The target is the urease accessory protein UreE from Pseudomonadota, or possibly one domain of it, and the binder is a 63-residue minibinder. All structures, and all gains, losses and neutral effects described here, are computed rather than measured.

Target sequence: MLILNQRTQQLATDSVALAYDERKRSRLKVTLASGAEAGIFLERGDHLHGGDKLAAEDGSAVVEILAAPEKLIEAIADSPLLFARAAYHLGNRHVPVQILPTENGGKLRFQTDHVLAEMVRGLGCSVSDAEAPFQPESGAYGGGHHHGDESATDLHNPGHGPHRSVPKIHEFKPR

Starting binder sequence: MDYRGMSFDEQLFELAGEAIRTVREEPDEEARRNGAAALRVILRLLREHPEVAERVKAEFLRQ

Structure prediction before any mutation:
């Protein structure tokens, strides 16, 4: 079994497609596209995103993480203010939300939840089912990826102190 | 403009103020990160409306 415990930029030699709840875990067993068995071991709070690459401890492989398509709810806002309002209210529900700006509004994706779907529909969003990779914004300060950010420096820092990249390892055995 | 007689600028100012206060007052670190991501959408919109952005800075960043 390969031990995947180090981030790398090397060219991938193998891959694995993982859904969001799997990529949140710092420890899990996976079957690679080649059929090889591997264990992923990361520090708590270190989440995986599509495009991330992990090197095997013994140097035998470089594995690319792919974001597997999964079932989601998609809310479409057709104005900038509606988009901002929907993003704000979803953020207050403490659930992962993928935020996808468009020219005149945006799309918001989240895991299936009929209460949240009705809430954003009530704000004025168009709501539908979607099947797509899920890479929500809640990891913007963790995991080492950069999202476009115009936060804190233009206005007073909205979050106090640095983001805590402290690992959150609770679910060790997905099914 | 039409929401309760509020202009676009007034609605944006109110939303930005609510979002900033919510992120500052939230005790849970992960919830603050979620709120901060949503606030970035609002901040991007504020860049397109500099008069509103100046009011937000004066109200919430003058310390």

The starting design rests two helices against the target. From helix 1, Phe8, Gln11, Leu15, Glu18, Ala19 and Thr22 line a helical face formed by target Leu81, Ala84, Arg85 and Tyr88. From helix 2, Ala38, Val41 and Leu45 cover target Pro80, Phe83, Ala84, Ala87 and Ile99, while Ala31 and Arg40 reach target loops. Each trial mutates the template, meaning the best binder so far, and is compared with it.

## Trial 1: L15V

Leu15, in helix 1, packs against target Ala84, Arg85 and Tyr88. L15V is predicted to weaken binding and is discarded. Valine keeps Arg85 and Tyr88 but loses Ala84, and the binder shifts, breaking the hydrogen bond from its Gln11 to target Arg85. The shorter side chain probably underfills the site.

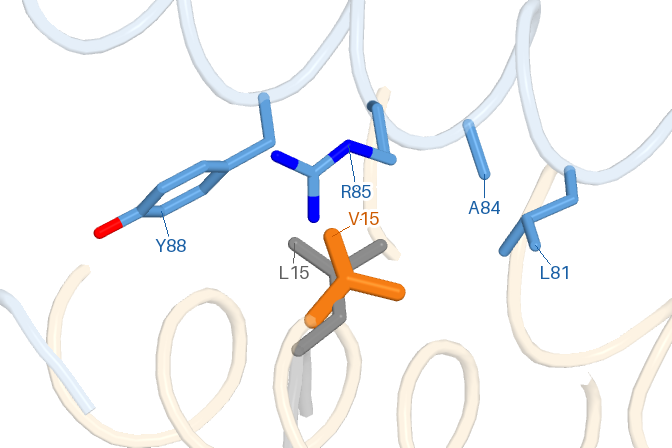
L15V beside target Leu81, Ala84, Arg85 and Tyr88, with the old side chain gray, the new one orange and target residues blue. Dashes in these pictures mark polar contacts in a single prediction; the text counts only contacts that most of the models share.

## Trial 2: A38I and L61S

Ala38, in helix 2, sits against target Ala87, while Leu61, in a loop, has no steady target contact. With A38I and L61S, predicted affinity falls sharply, and neither is kept. No reliable binding mode emerges. Isoleucine may be too bulky for the close approach to Ala87, although the mutations are not tested separately.

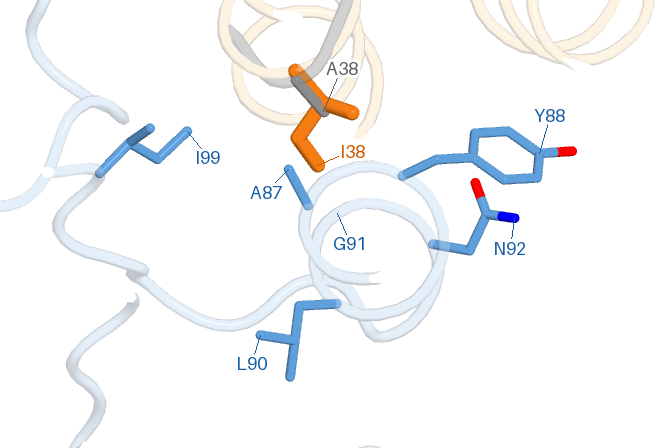
A38I overlaid on the template pose, near target Ala87, Tyr88 and Gly91.

## Trial 3: N34H

Asn34, in helix 2, only grazes target Gly91, His94, Val95 and Ser138. Once N34H is introduced, the modelled interaction strengthens, and this variant becomes the template. Histidine packs against Gly91, His94 and Val95 and forms a hydrogen bond to the Val95 backbone. Its larger ring likely fills space that asparagine leaves open.

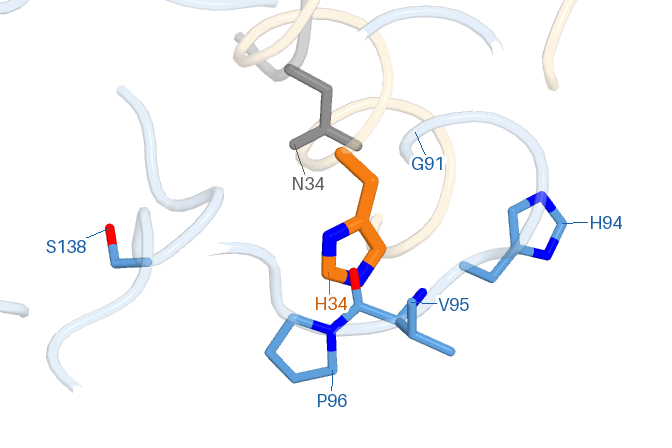
N34H with target Gly91, His94, Val95 and Pro96.

## Trial 4: Y3K and R44A

Tyr3 lies in a loop with no steady target contact, and Arg44, in helix 2, brushes target Pro101. Together, Y3K and R44A improve predicted binding, and both are carried forward. Lys3 also makes no steady contact, but the binder resettles so that its Ala44 and Val41 meet target Tyr141. Removing the long arginine may permit a closer fit, though neither mutation can be credited alone.

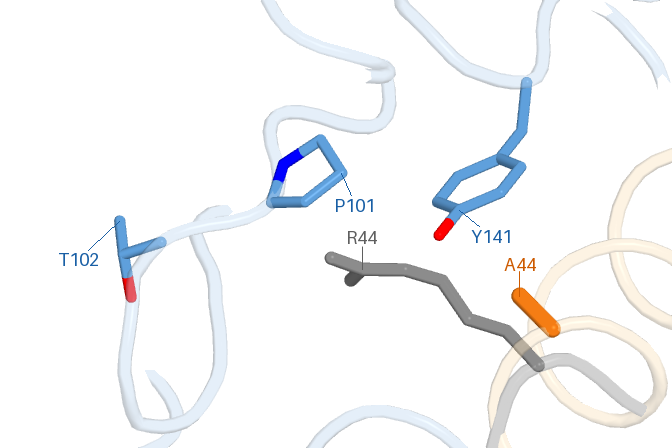
R44A with target Pro101, Thr102 and Tyr141.

## Trial 5: A44Y

Ala44 now packs against target Tyr141. With A44Y, affinity is expected to drop steeply, so alanine stays. The variant cannot be placed confidently on the target, suggesting that there is too little room here for an aromatic ring.

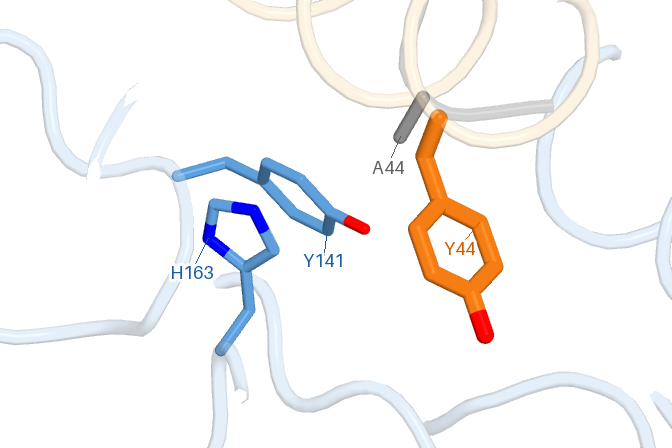
A44Y overlaid on the template pose, near target Tyr141 and His163.

## Trial 6: L15F

Leu15 still contacts target Ala84, Arg85 and Tyr88. Once L15F is introduced, the computed interaction weakens greatly, and the template is unchanged. No convincing complex forms. Phenylalanine is hydrophobic like leucine, so its larger, rigid shape is the likelier problem.

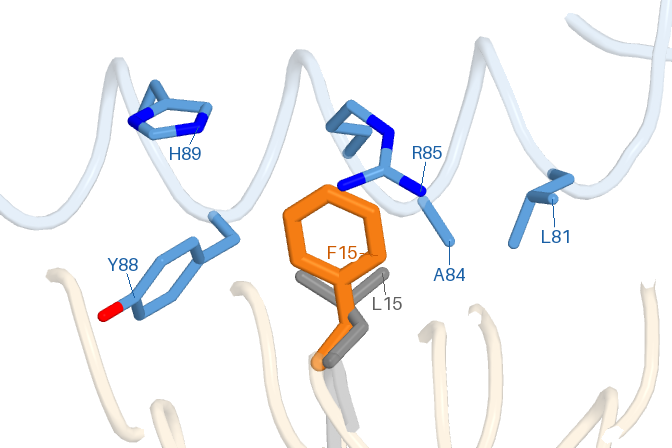
L15F overlaid on the template pose, among target Leu81, Ala84, Arg85 and Tyr88.

## Trial 7: D9P

Asp9, in helix 1, has no steady contact with the target. D9P weakens predicted binding and is dropped. Proline makes no steady contact either, yet the binder moves and its Val41 and Ala44 lose target Tyr141. Lacking a backbone amide hydrogen, proline may distort the helix and so act at a distance.

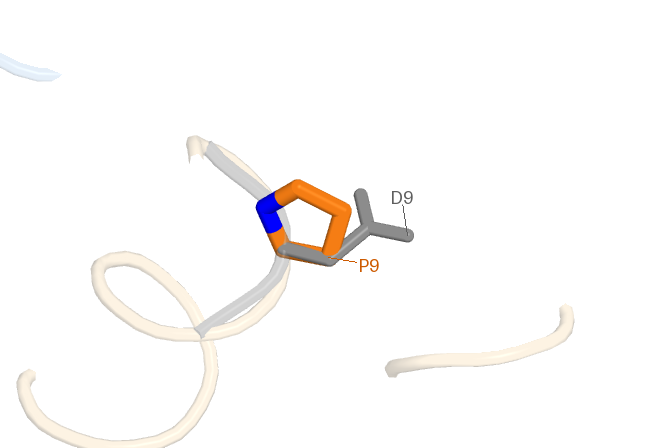
D9P with the template overlaid on the new pose, and no target residue near enough to draw.

## Trial 8: L15Y

This mutation again replaces the leucine lying against target Ala84, Arg85 and Tyr88. With L15Y, predicted affinity decreases sharply, and leucine is retained. As with phenylalanine, no dependable pose is found, consistent with a site too confined for a ring.

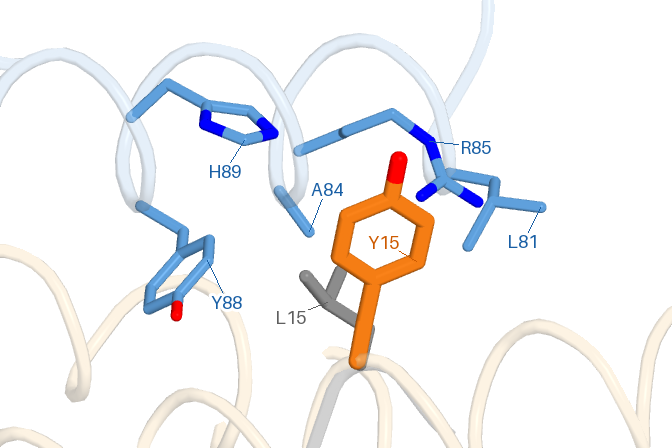
L15Y overlaid on the template pose, among target Leu81, Ala84, Arg85 and Tyr88.

## Trial 9: A44M

Ala44 of helix 2 rests on target Tyr141. Once A44M is introduced, the modelled interaction weakens, and the mutation is set aside. Methionine reaches target Pro101 instead, and binder Val41 also loses Tyr141, although binder Arg40 gains a salt bridge to target Glu137. A long side chain here probably holds the helix away from its closer fit.

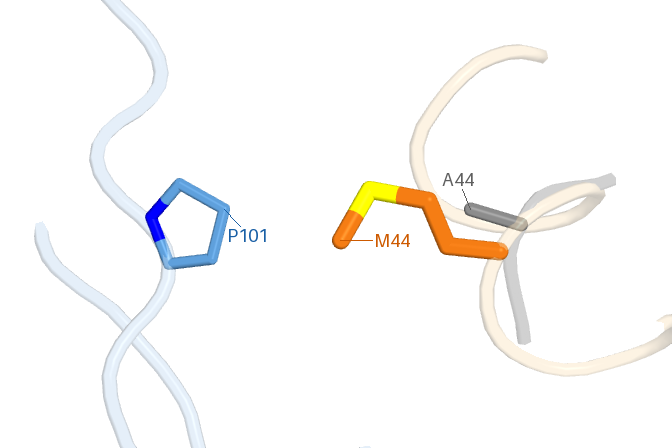
A44M beside target Pro101, with the template overlaid on the new pose.

## Trial 10: L45Y

Leu45, in helix 2, packs against target Pro80. L45Y is predicted to weaken binding severely and is not kept. The binder no longer adopts a well-defined position, perhaps because tyrosine is too large or too polar for this hydrophobic contact.

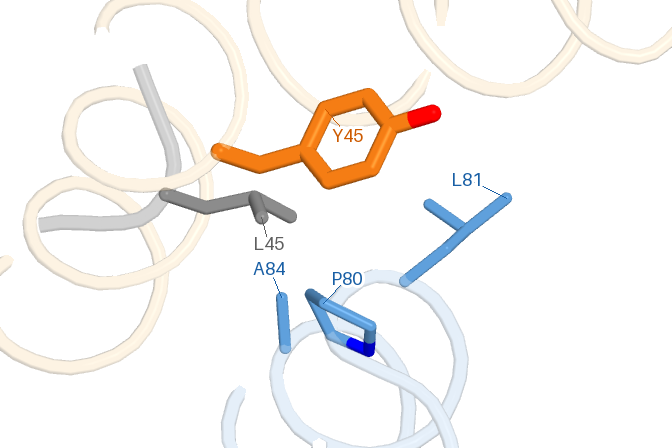
L45Y with target Pro80, Leu81 and Ala84.

## Trial 11: G35E

Gly35, in helix 2, makes only glancing contact with target Gly91. With G35E, affinity is expected to increase, and the variant becomes the template. Glutamate packs against target His94 and forms a hydrogen bond to it. The gain plausibly comes from this new polar contact, and replacing glycine may also steady the helix.

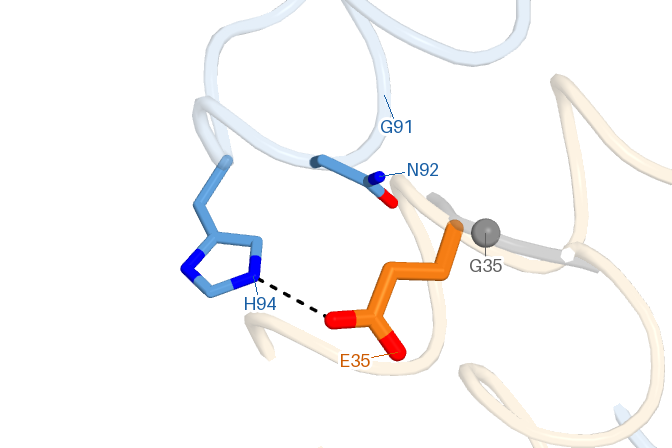
G35E with target Gly91, Asn92 and His94.

## Trial 12: L15Y and V23I

Both positions lie in helix 1, where Leu15 contacts target Ala84, Arg85 and Tyr88 and Val23 has no steady target partner. Once L15Y and V23I are introduced, the computed interaction weakens greatly, and both are discarded. Tyr15 packs against target Leu81 and Arg85, with a hydrogen bond to the latter, but loses Ala84 and Tyr88. Ile23 gains no steady contact. Given trial 8, tyrosine is the likely cause.

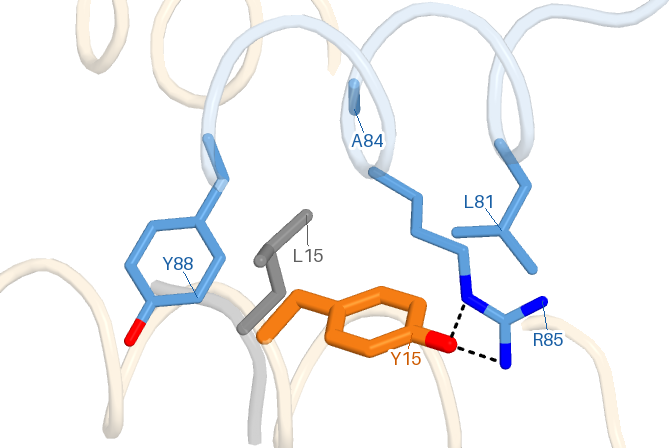
L15Y with target Leu81, Ala84, Arg85 and Tyr88.

## Trial 13: R33F and L46I

In helix 2, Arg33 packs against target His146 and Leu46 skims target Leu155. R33F with L46I has essentially no effect on predicted binding, so the template stands. Phe33 moves to target Glu137, Ser138 and Gly139, and Ile46 has no steady contact. Binder Ile20 and Arg24 also pick up the target's C-terminal end around Phe172. These rearranged contacts apparently bring no net benefit.

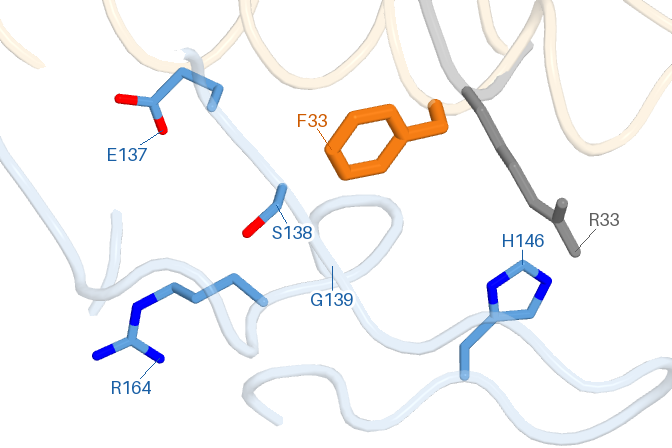
R33F with target Glu137, Ser138, Gly139 and His146.

## Trial 14: H34K

His34 now packs against target His94, Val95 and Pro96 and forms a hydrogen bond to the Val95 backbone. With H34K, predicted affinity stays about level, and histidine is retained. Lysine keeps the packing without the hydrogen bond, suggesting that covering this loop matters more than the bond itself.

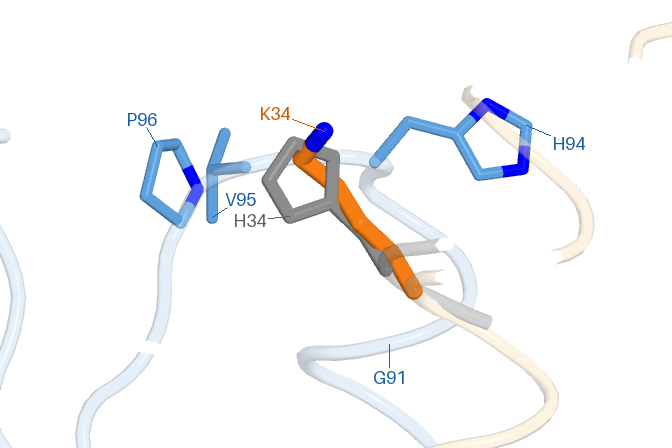
H34K with target Gly91, His94, Val95 and Pro96.

## Trial 15: E18D and R47K

Glu18, in helix 1, lies against target Tyr88, and Arg47, in helix 2, forms a salt bridge with target Asp154. Once E18D and R47K are introduced, the modelled interaction persists largely unaltered, and neither is adopted. Asp18 still reaches Tyr88, whereas Lys47 loses the salt bridge and binder Leu43 leaves target Leu155. The lost contacts therefore seem to contribute little.

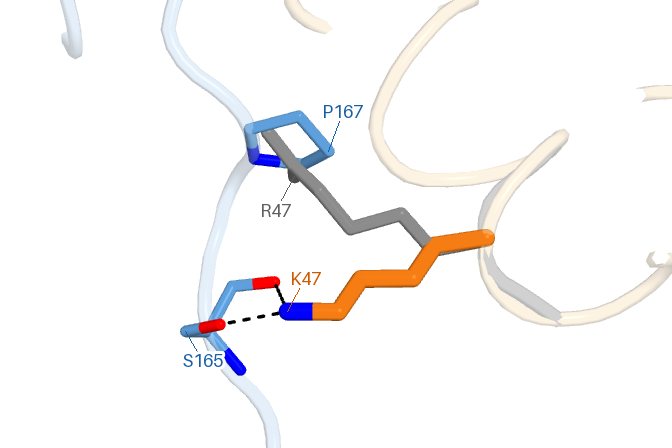
R47K near target Ser165 and Pro167, with the template overlaid on the new pose.

## Trial 16: L61Q

In the current template, loop residue Leu61 packs against target Leu155. L61Q has no appreciable effect on predicted binding and is not carried forward. Glutamine makes no steady contact, which again suggests that the Leu155 patch is dispensable.

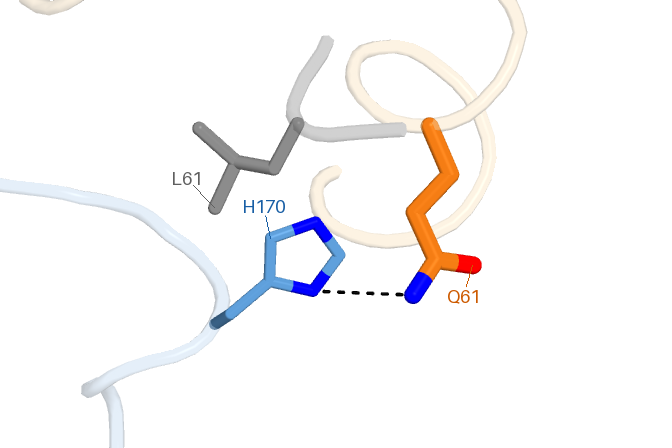
L61Q near target His170, with the template overlaid on the new pose.

## Trial 17: F8E

Phe8, in helix 1, packs against target Leu81. With F8E, affinity is expected to stay about the same, and the template is kept. Glutamate still touches Leu81, probably through its methylene groups, so an aromatic ring appears unnecessary here.

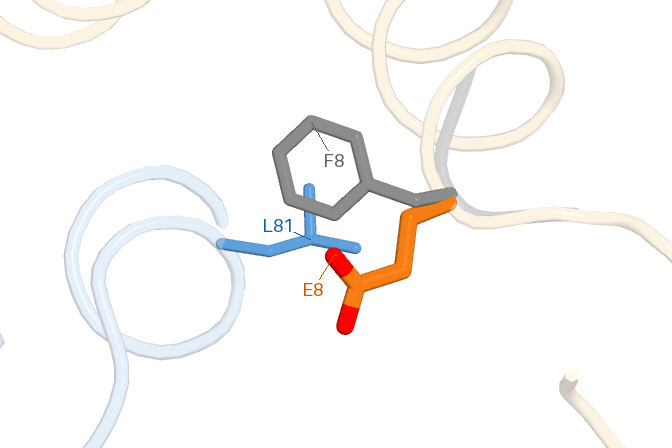
F8E beside target Leu81.

## The final design and the target's preferences

The best design is that of trial 11, carrying Y3K, N34H, G35E and R44A. It is predicted to bind far better than the starting design, with a confidently modelled interface.

Final binder sequence: MDKRGMSFDEQLFELAGEAIRTVREEPDEEARRHEAAALRVILALLREHPEVAERVKAEFLRQ

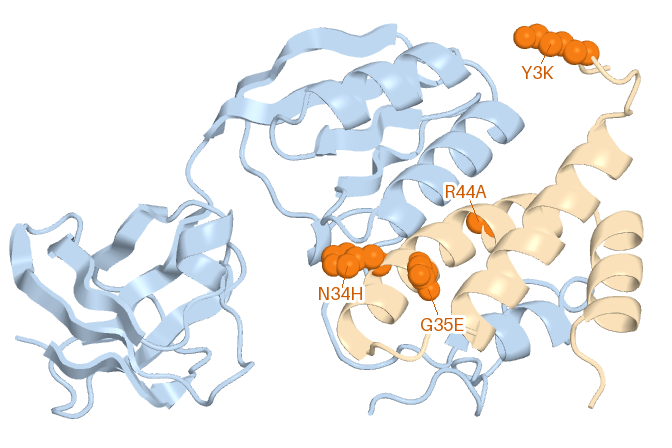
The final complex, with the target pale blue, the binder pale orange and the side chains that differ from the start as orange spheres.

The predictions favor a close aliphatic fit to the target's helical face from Pro80 to Tyr88. Binder position 15 prefers leucine over both valine and aromatic rings, and position 45 prefers leucine over tyrosine. Ala38 and Val41 complete this core, and position 38 probably needs to stay small. Binder Gln11 and Thr22 add hydrogen bonds to target Arg85 and Tyr88. Position 44 does best as alanine, even though its contact with target Tyr141 does not persist in the final model.

At the target loop from His94 to Pro96, the predictions favor side chains with enough reach: histidine or lysine at binder position 34, and glutamate at 35. Binder positions 8, 18, 33, 46, 47 and 61 tolerate the substitutions tried. The changes to avoid are aromatic rings at 15, 44 or 45, a shorter side chain at 15, a long one at 44, and proline at position 9 of helix 1.